# A minibinder against 7,8-dihydroneopterin aldolase

The surface covered by this 64-residue minibinder comprised a short helical stretch, neighbouring strands and a long loop near the target's C-terminus. The target was 7,8-dihydroneopterin aldolase from Phyllobacteriaceae, a folate biosynthesis enzyme. All structures and outcomes here were computed, and no affinity was measured.

Target sequence: MSETYRIGLKNCVFFARHGVFEAEAQLGQSFHVDIDMDVACGDALQSDNPGDAVDYGAVHTSVQEIVTGERFKLIEALAYKIGQALCMQFPAIRKVMVTIRKPGAPIEGVFDHAEVRVEYVSD

Starting binder: GYYIKIKRFPLETSYGERYVILIKLYDENGELKPFLRVHEDDFESEEEMLERVIKALEVMIEEL

Folding the sequences together gives this model.
Amino acid sequence: MSETYRIGLKNCVFFARHGVFEAEAQLGQSFHVDIDMDVACGDALQSDNPGDAVDYGAVHTSVQEIVTGERFKLIEALAYKIGQALCMQFPAIRKVMVTIRKPGAPIEGVFDHAEVRVEYVSD
Amino acid sequence: GYYIKIKRFPLETSYGERYVILIKLYDENGELKPFLRVHEDDFESEEEMLERVIKALEVMIEEL
Repeated sequence: MSETYRIGLKNCVFFARHGVFEAEAQLGQSFHVDIDMDVACGDALQSDNPGDAVDYGAVHTSVQEIVTGERFKLIEALAYKIGQALCMQFPAIRKVMVTIRKPGAPIEGVFDHAEVRVEYVSD
Repeated sequence: GYYIKIKRFPLETSYGERYVILIKLYDENGELKPFLRVHEDDFESEEEMLERVIKALEVMIEEL
């Protein structure tokens, strides 16, 4: 099956403690997550049956559990874990791009956030 | 001894206008890491924010 369509969750916000420094873990901060998924078409686009589609509510729940769970020192490792978990949990996902934005990155200056973007391709 | 430099400013972001507090901790040898970048909107109250900032600073000192 070569046909895919795209589902996106934009700007999912979670409070968590990721970061290299222990001071970051004590402080805590918001992390913003985008999930962009290439999903195998299957029957969903023609059947209009919710059971034939990826449940993006379930996707959000899975992302929340990972982000608010184990602390990661590197947000790129967190992004990779999310991508891996989503592809394992939802077989129809062929590829996912995980973006994590960290506005509280411990850097002086005027900027919105530090950002990482990790692509995970399903087997 | 230790001293702190604090700067609070508004920042126009893609999330709207946010207030950010930059906190640097110094000892006789210079600036300690990390530099704390605190977004006020991340916390439910000013009191919670200050409590967490204080604990973060304490950890920075303890790691010396």

Each mutant was built on the baseline, the best design up to that point, and compared with it. Residues belong to the binder unless assigned to the target.

## The interface rim and the contact with target L27

The first mutant combined Y15L, R52Q and K55N. Y15 had packed on target H32 and P103 and hydrogen-bonded to target H113. R52 had lain on target F15 and L27, near the like-charged target R17, while K55 grazed target Q26. The way I see it, the set was a predicted loss for binding. N55 packed on target Q26, but L15 and Q52 made only glancing contacts, which may have cost more than relieving the charge repulsion gained.

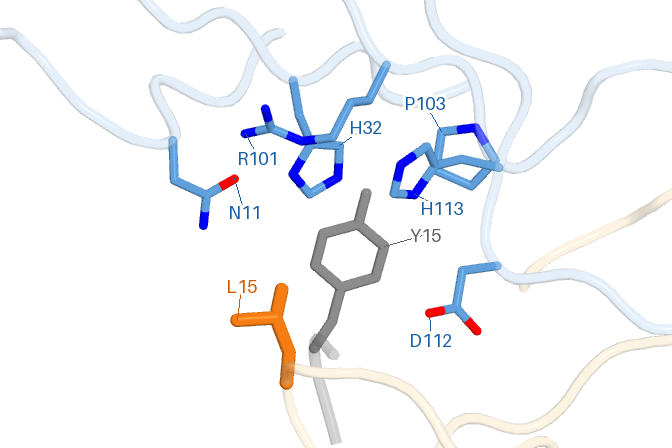
Y15L near target H32, P103 and H113, with the old side chain gray, the new one orange and target residues blue. Throughout, dashed lines are the polar contacts of just the one model drawn; only those that persist from model to model count as bonds in the text.

V38Y replaced a strand valine that packed on target L27. Modelled binding fell below the baseline. No reliable pose emerged, so the tyrosine's contacts were unknown.

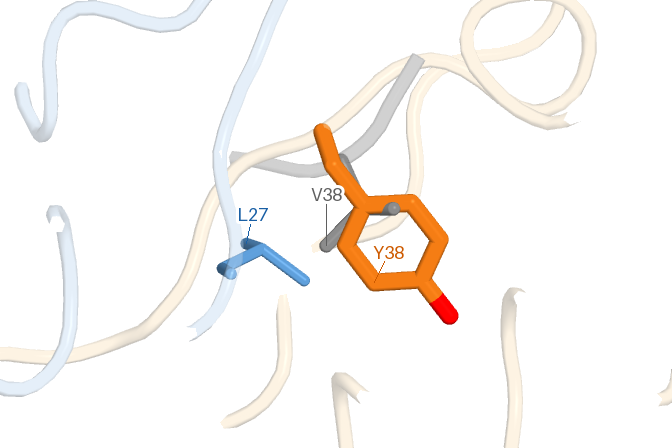
V38Y beside target L27.

V38W put tryptophan in place of the same valine against target L27. Predicted target engagement was greatly reduced, again without a dependable pose. Together, the two results suggested too little room for an aromatic ring.

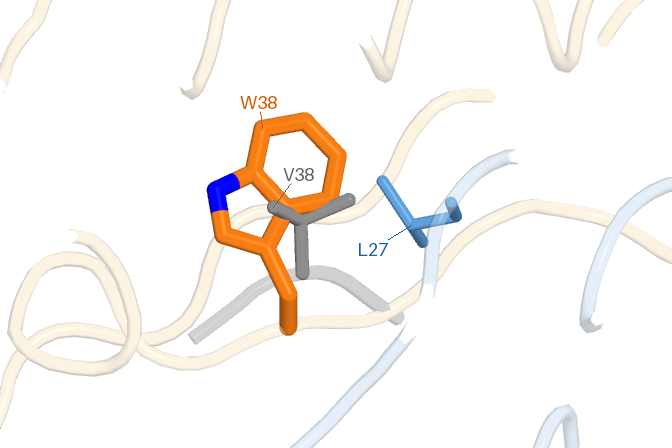
V38W beside target L27.

## The binder's sheet and loops against the long target loop

Y2F, L11Q and V53I came next. Y2 had no stable target contact, L11 packed on target V110, and V53 brushed target L27. Versus the baseline, this mutant was predicted to be the stronger binder, and all three replacements were carried forward. F2 and I53 behaved like their predecessors, while Q11 kept the packing and added a hydrogen bond to the backbone of target F111. An amide suits exposed backbone and may explain the gain, though it was not tested alone, and R37 and H39 lost some backbone hydrogen bonds.

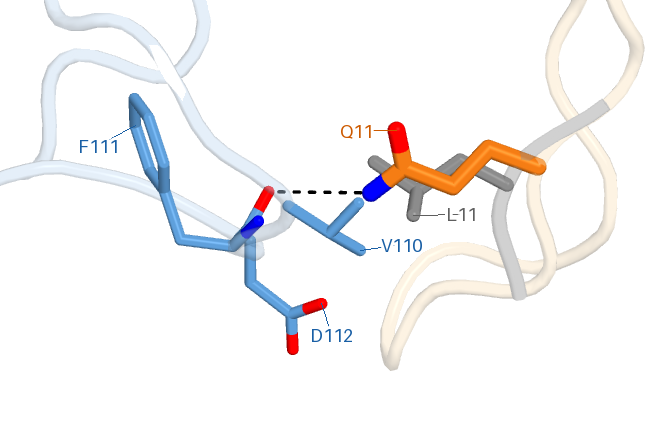
L11Q with target V110, F111 and D112.

R18I, P34T and D42E were tried together. R18 had skimmed target P103, and P34 had packed on target F21, A23 and P106. D42 had rested on target Q29 and S30, hydrogen-bonding to the latter. Predicted affinity sank far below the baseline. I18 lost contact, T34 retained only target A23, and E42 held target S30 but not Q29. S14 also lost its hydrogen bonds to target D112, so the damage was probably spread across the interface.

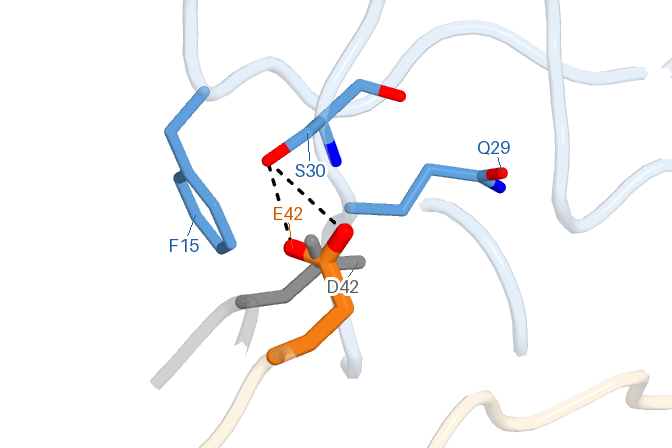
D42E with target F15, Q29 and S30.

The next mutant carried Y19D, K24R and F35K. Y19 had no steady contact, K24 formed a salt bridge with target E108, and F35 packed on target P106, I107 and E108. I read the computed result as a gain for binding, and all three entered the baseline. D19 made no steady contact, R24 kept the salt bridge, and K35 packed on target I107 and E108, with L22 also reaching that glutamate. More positive charge near the acidic side chain plausibly helped.

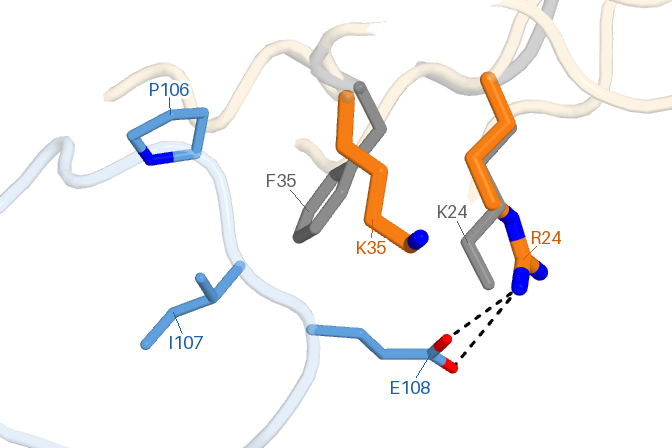
F35K and K24R with target P106, I107 and E108.

L22F, P34Q and K35Q altered the same patch, where L22 touched target E108, P34 covered target F21, A23 and P106, and K35 met target I107 and E108. The modelled result was a loss relative to the baseline. F22 added packing on target I107 and Q35 hydrogen-bonded to the backbone of target P106, but Q34 made only faint contact and K33 left target F21. Losing the proline's packing or the lysine's charge could account for it.

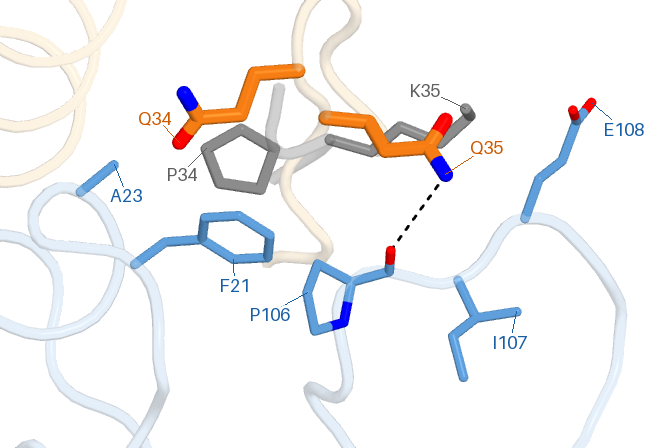
K35Q and P34Q with target F21, A23 and P106 to E108.

K35F, R37K and V59A followed. K35 had packed on target I107 and E108, and V59 on target E22 and Q26. R37 had hydrogen-bonded to the backbone of target P103, I107 and G109 and packed on target G104, A105 and F111. Predicted engagement was comparable to the baseline, which stayed in place. F35 regained target P106 and A56 reached target L27, but K37 kept only target G104 and A59 only target E22. The contacts did not readily explain the parity.

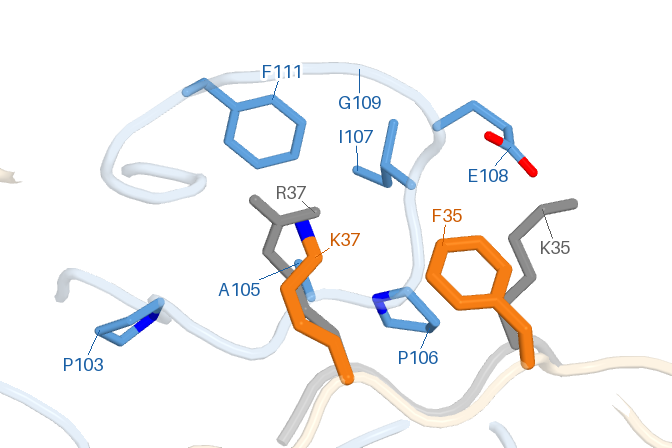
R37K and K35F with target P103, A105 to G109 and F111.

L32K changed a loop residue with no persistent target contact. This mutant was predicted to be a much weaker binder. K32 did not engage the target either, but K33 lost target F21 and P34 lost target A23 and P106. The leucine may have supported the shape of this binder loop.

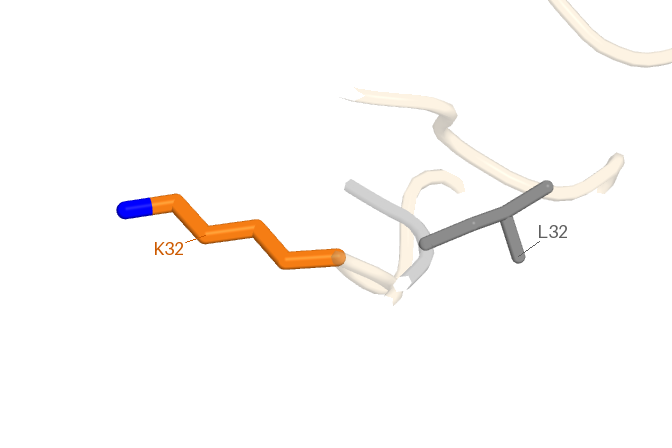
L32K, with no target residue close enough to be drawn.

L22Y, R24K and K33V replaced, respectively, packing on target E108, a salt bridge to it, and packing on target F21. Expected affinity dropped below the baseline. Y22 added a hydrogen bond to the backbone of target G109 and K24 kept the bridge, but V33 lost contact, and P34 again slipped off target A23 and P106. E31 also came near the like-charged target E108. A displaced loop seemed a likely contributor.

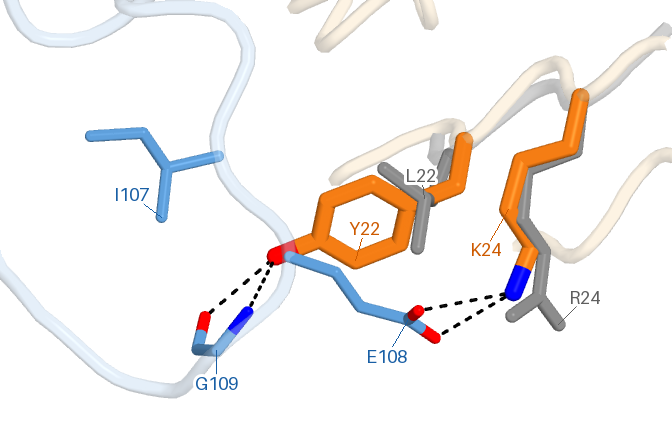
L22Y and R24K with target I107, E108 and G109.

## Strand 1 and the outer contacts

Q11N shortened the side chain that packed on target V110 and hydrogen-bonded to the backbone of target F111. To my eye this was a predicted gain, and it joined the baseline. N11 preserved both interactions, and F9 now packed on target G109 and V110, although Y15 and K35 shed some packing. The shorter amide may have drawn the strand closer to the target loop.

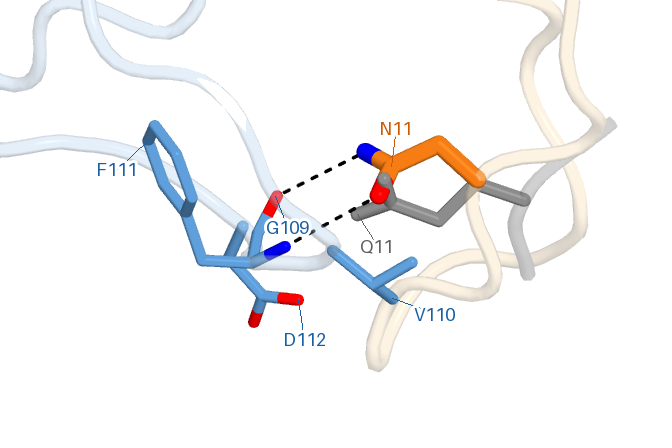
Q11N with target G109 to D112.

N11R, S14R and D42P changed residues that hydrogen-bonded to target F111, D112 and S30, respectively. Computed binding showed a large loss against the baseline. The pose was too uncertain to assign contacts. Arginines may have crowded sites that suited small polar groups, and proline lacks aspartate's hydrogen-bonding side chain, but the effects could not be separated.

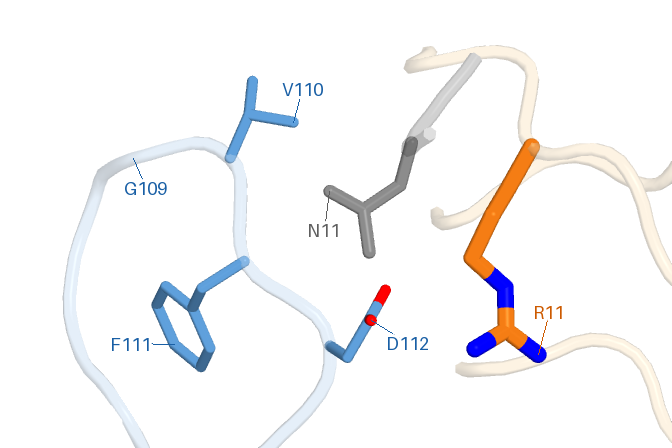
N11R with target G109 to D112.

L36V, F43M and R52E all changed residues resting on target L27. F43 also touched target F15, and R52 sat near target R17. Predicted engagement was sharply reduced, and no trustworthy pose was found. Glutamate should complement target R17, but any benefit may have been outweighed by disturbed packing around the target leucine.

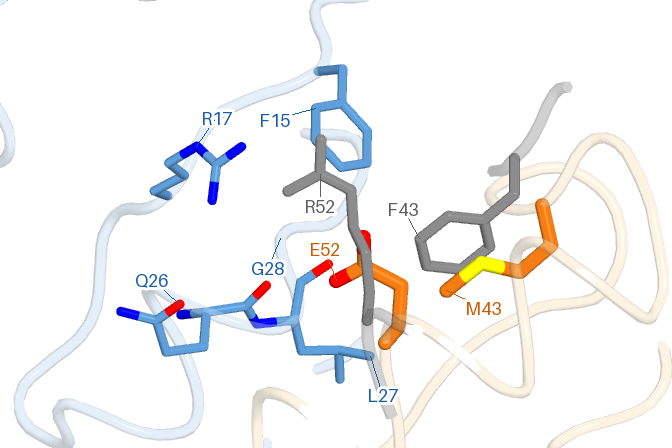
R52E and F43M, laid onto the earlier design's pose, with target F15, R17 and L27.

N11Q, P34G and L50F were combined. N11 had engaged target V110 and F111, P34 had packed on target F21, A23 and P106, and L50 had no steady contact. Versus the baseline, this was predicted to bind far more weakly. Q11 kept its interactions, but F9 left target G109 and V110, and neither G34 nor F50 held any contact. Besides undoing the earlier shortening, the mutant traded a rigid proline for glycine, probably loosening the loop.

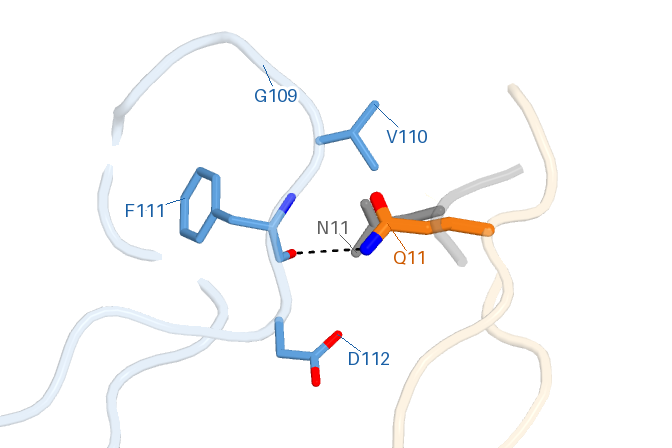
N11Q with target G109 to D112.

## Positions 35 and 37 along the target loop

K35F alone replaced a lysine that by now packed only on target E108. Modelled affinity fell below the baseline. F35 covered more, touching target P106, I107 and E108, which suggested that positive charge was worth more here than extra packing.

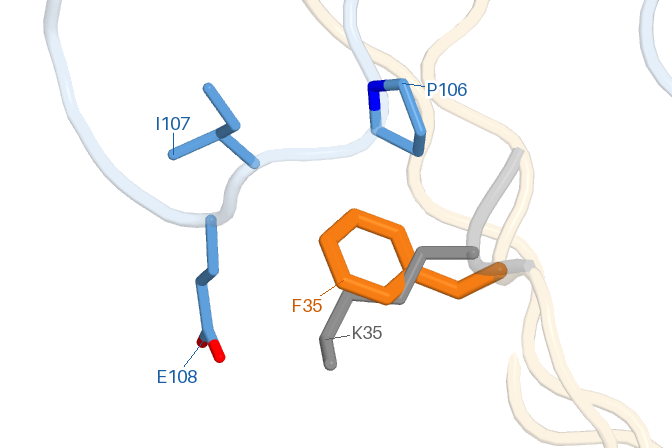
K35F with target P106, I107 and E108.

R37M replaced the arginine that bonded to the backbone of target P103, I107 and G109 and packed on target G104, A105 and F111. As I read it, this was a large predicted loss. M37 lay on target P106, I107 and E108 instead, and F9 lost its packing. Methionine cannot donate side-chain hydrogen bonds to backbone carbonyls, a likely cause.

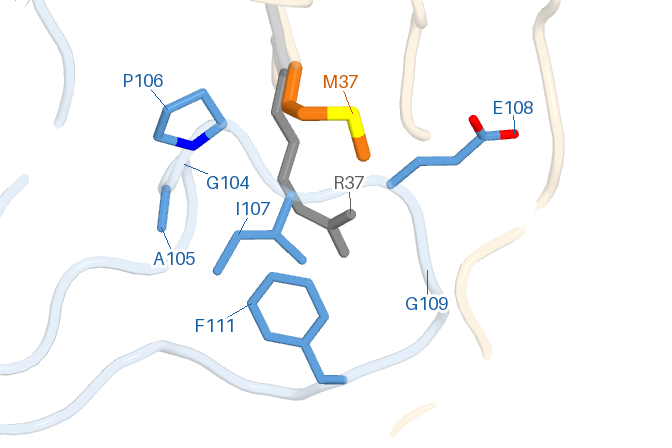
R37M with target G104 to G109 and F111.

R37K exchanged that same arginine, with its backbone bonds and packing, for another cation. Predicted binding came out far below the baseline. K37 bonded to the backbone of target I107 and G109 but not P103, and packed only on target G104, while F9 and N11 lost packing. Arginine's broad guanidinium group seemed to matter beyond its charge, although the earlier parity of R37K with K35F and V59A, on a Q11 baseline, showed that context counted.

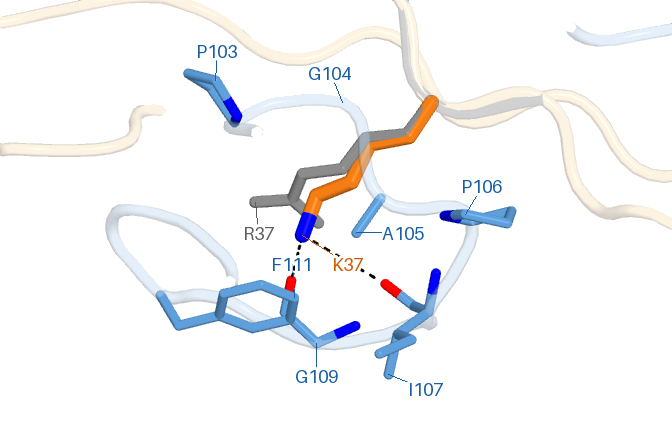
R37K with target P103 to I107, G109 and F111.

## What the target wants from a binder

The best design carried Y2F, L11N, Y19D, K24R, F35K and V53I. It had a confidently modelled interface and was predicted to bind far better than the start.

Final binder: GFYIKIKRFPNETSYGERDVILIRLYDENGELKPKLRVHEDDFESEEEMLERIIKALEVMIEEL

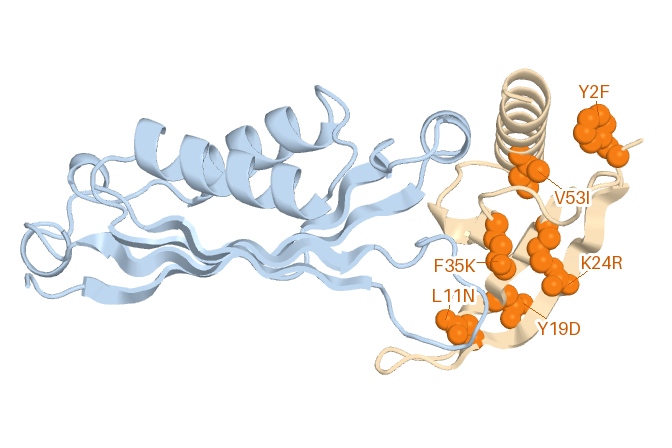
The whole final complex, with the target pale blue, the binder pale orange and side chains that differ from the start as orange spheres.

The predictions favored a binder that gripped the target loop from P103 to D112. That meant arginine at 37 for the target's backbone, a short amide at 11 beside target V110 and F111, and positive charge near target E108, supplied by K7, R24 and K35. Single replacements supported the choices at 11, 35 and 37.

Around target L27, they favored a compact hydrophobic residue at 38 and, on evidence from combined replacements, keeping L36 and F43. The same weaker evidence supported P34 against target F21, A23 and P106, and small polar residues at 14 and 42 for target D112 and S30. They argued against aromatics at 35 or 38, methionine or lysine alone at 37, and lysine at 32, where even a residue without target contact appeared to hold its neighbours in place.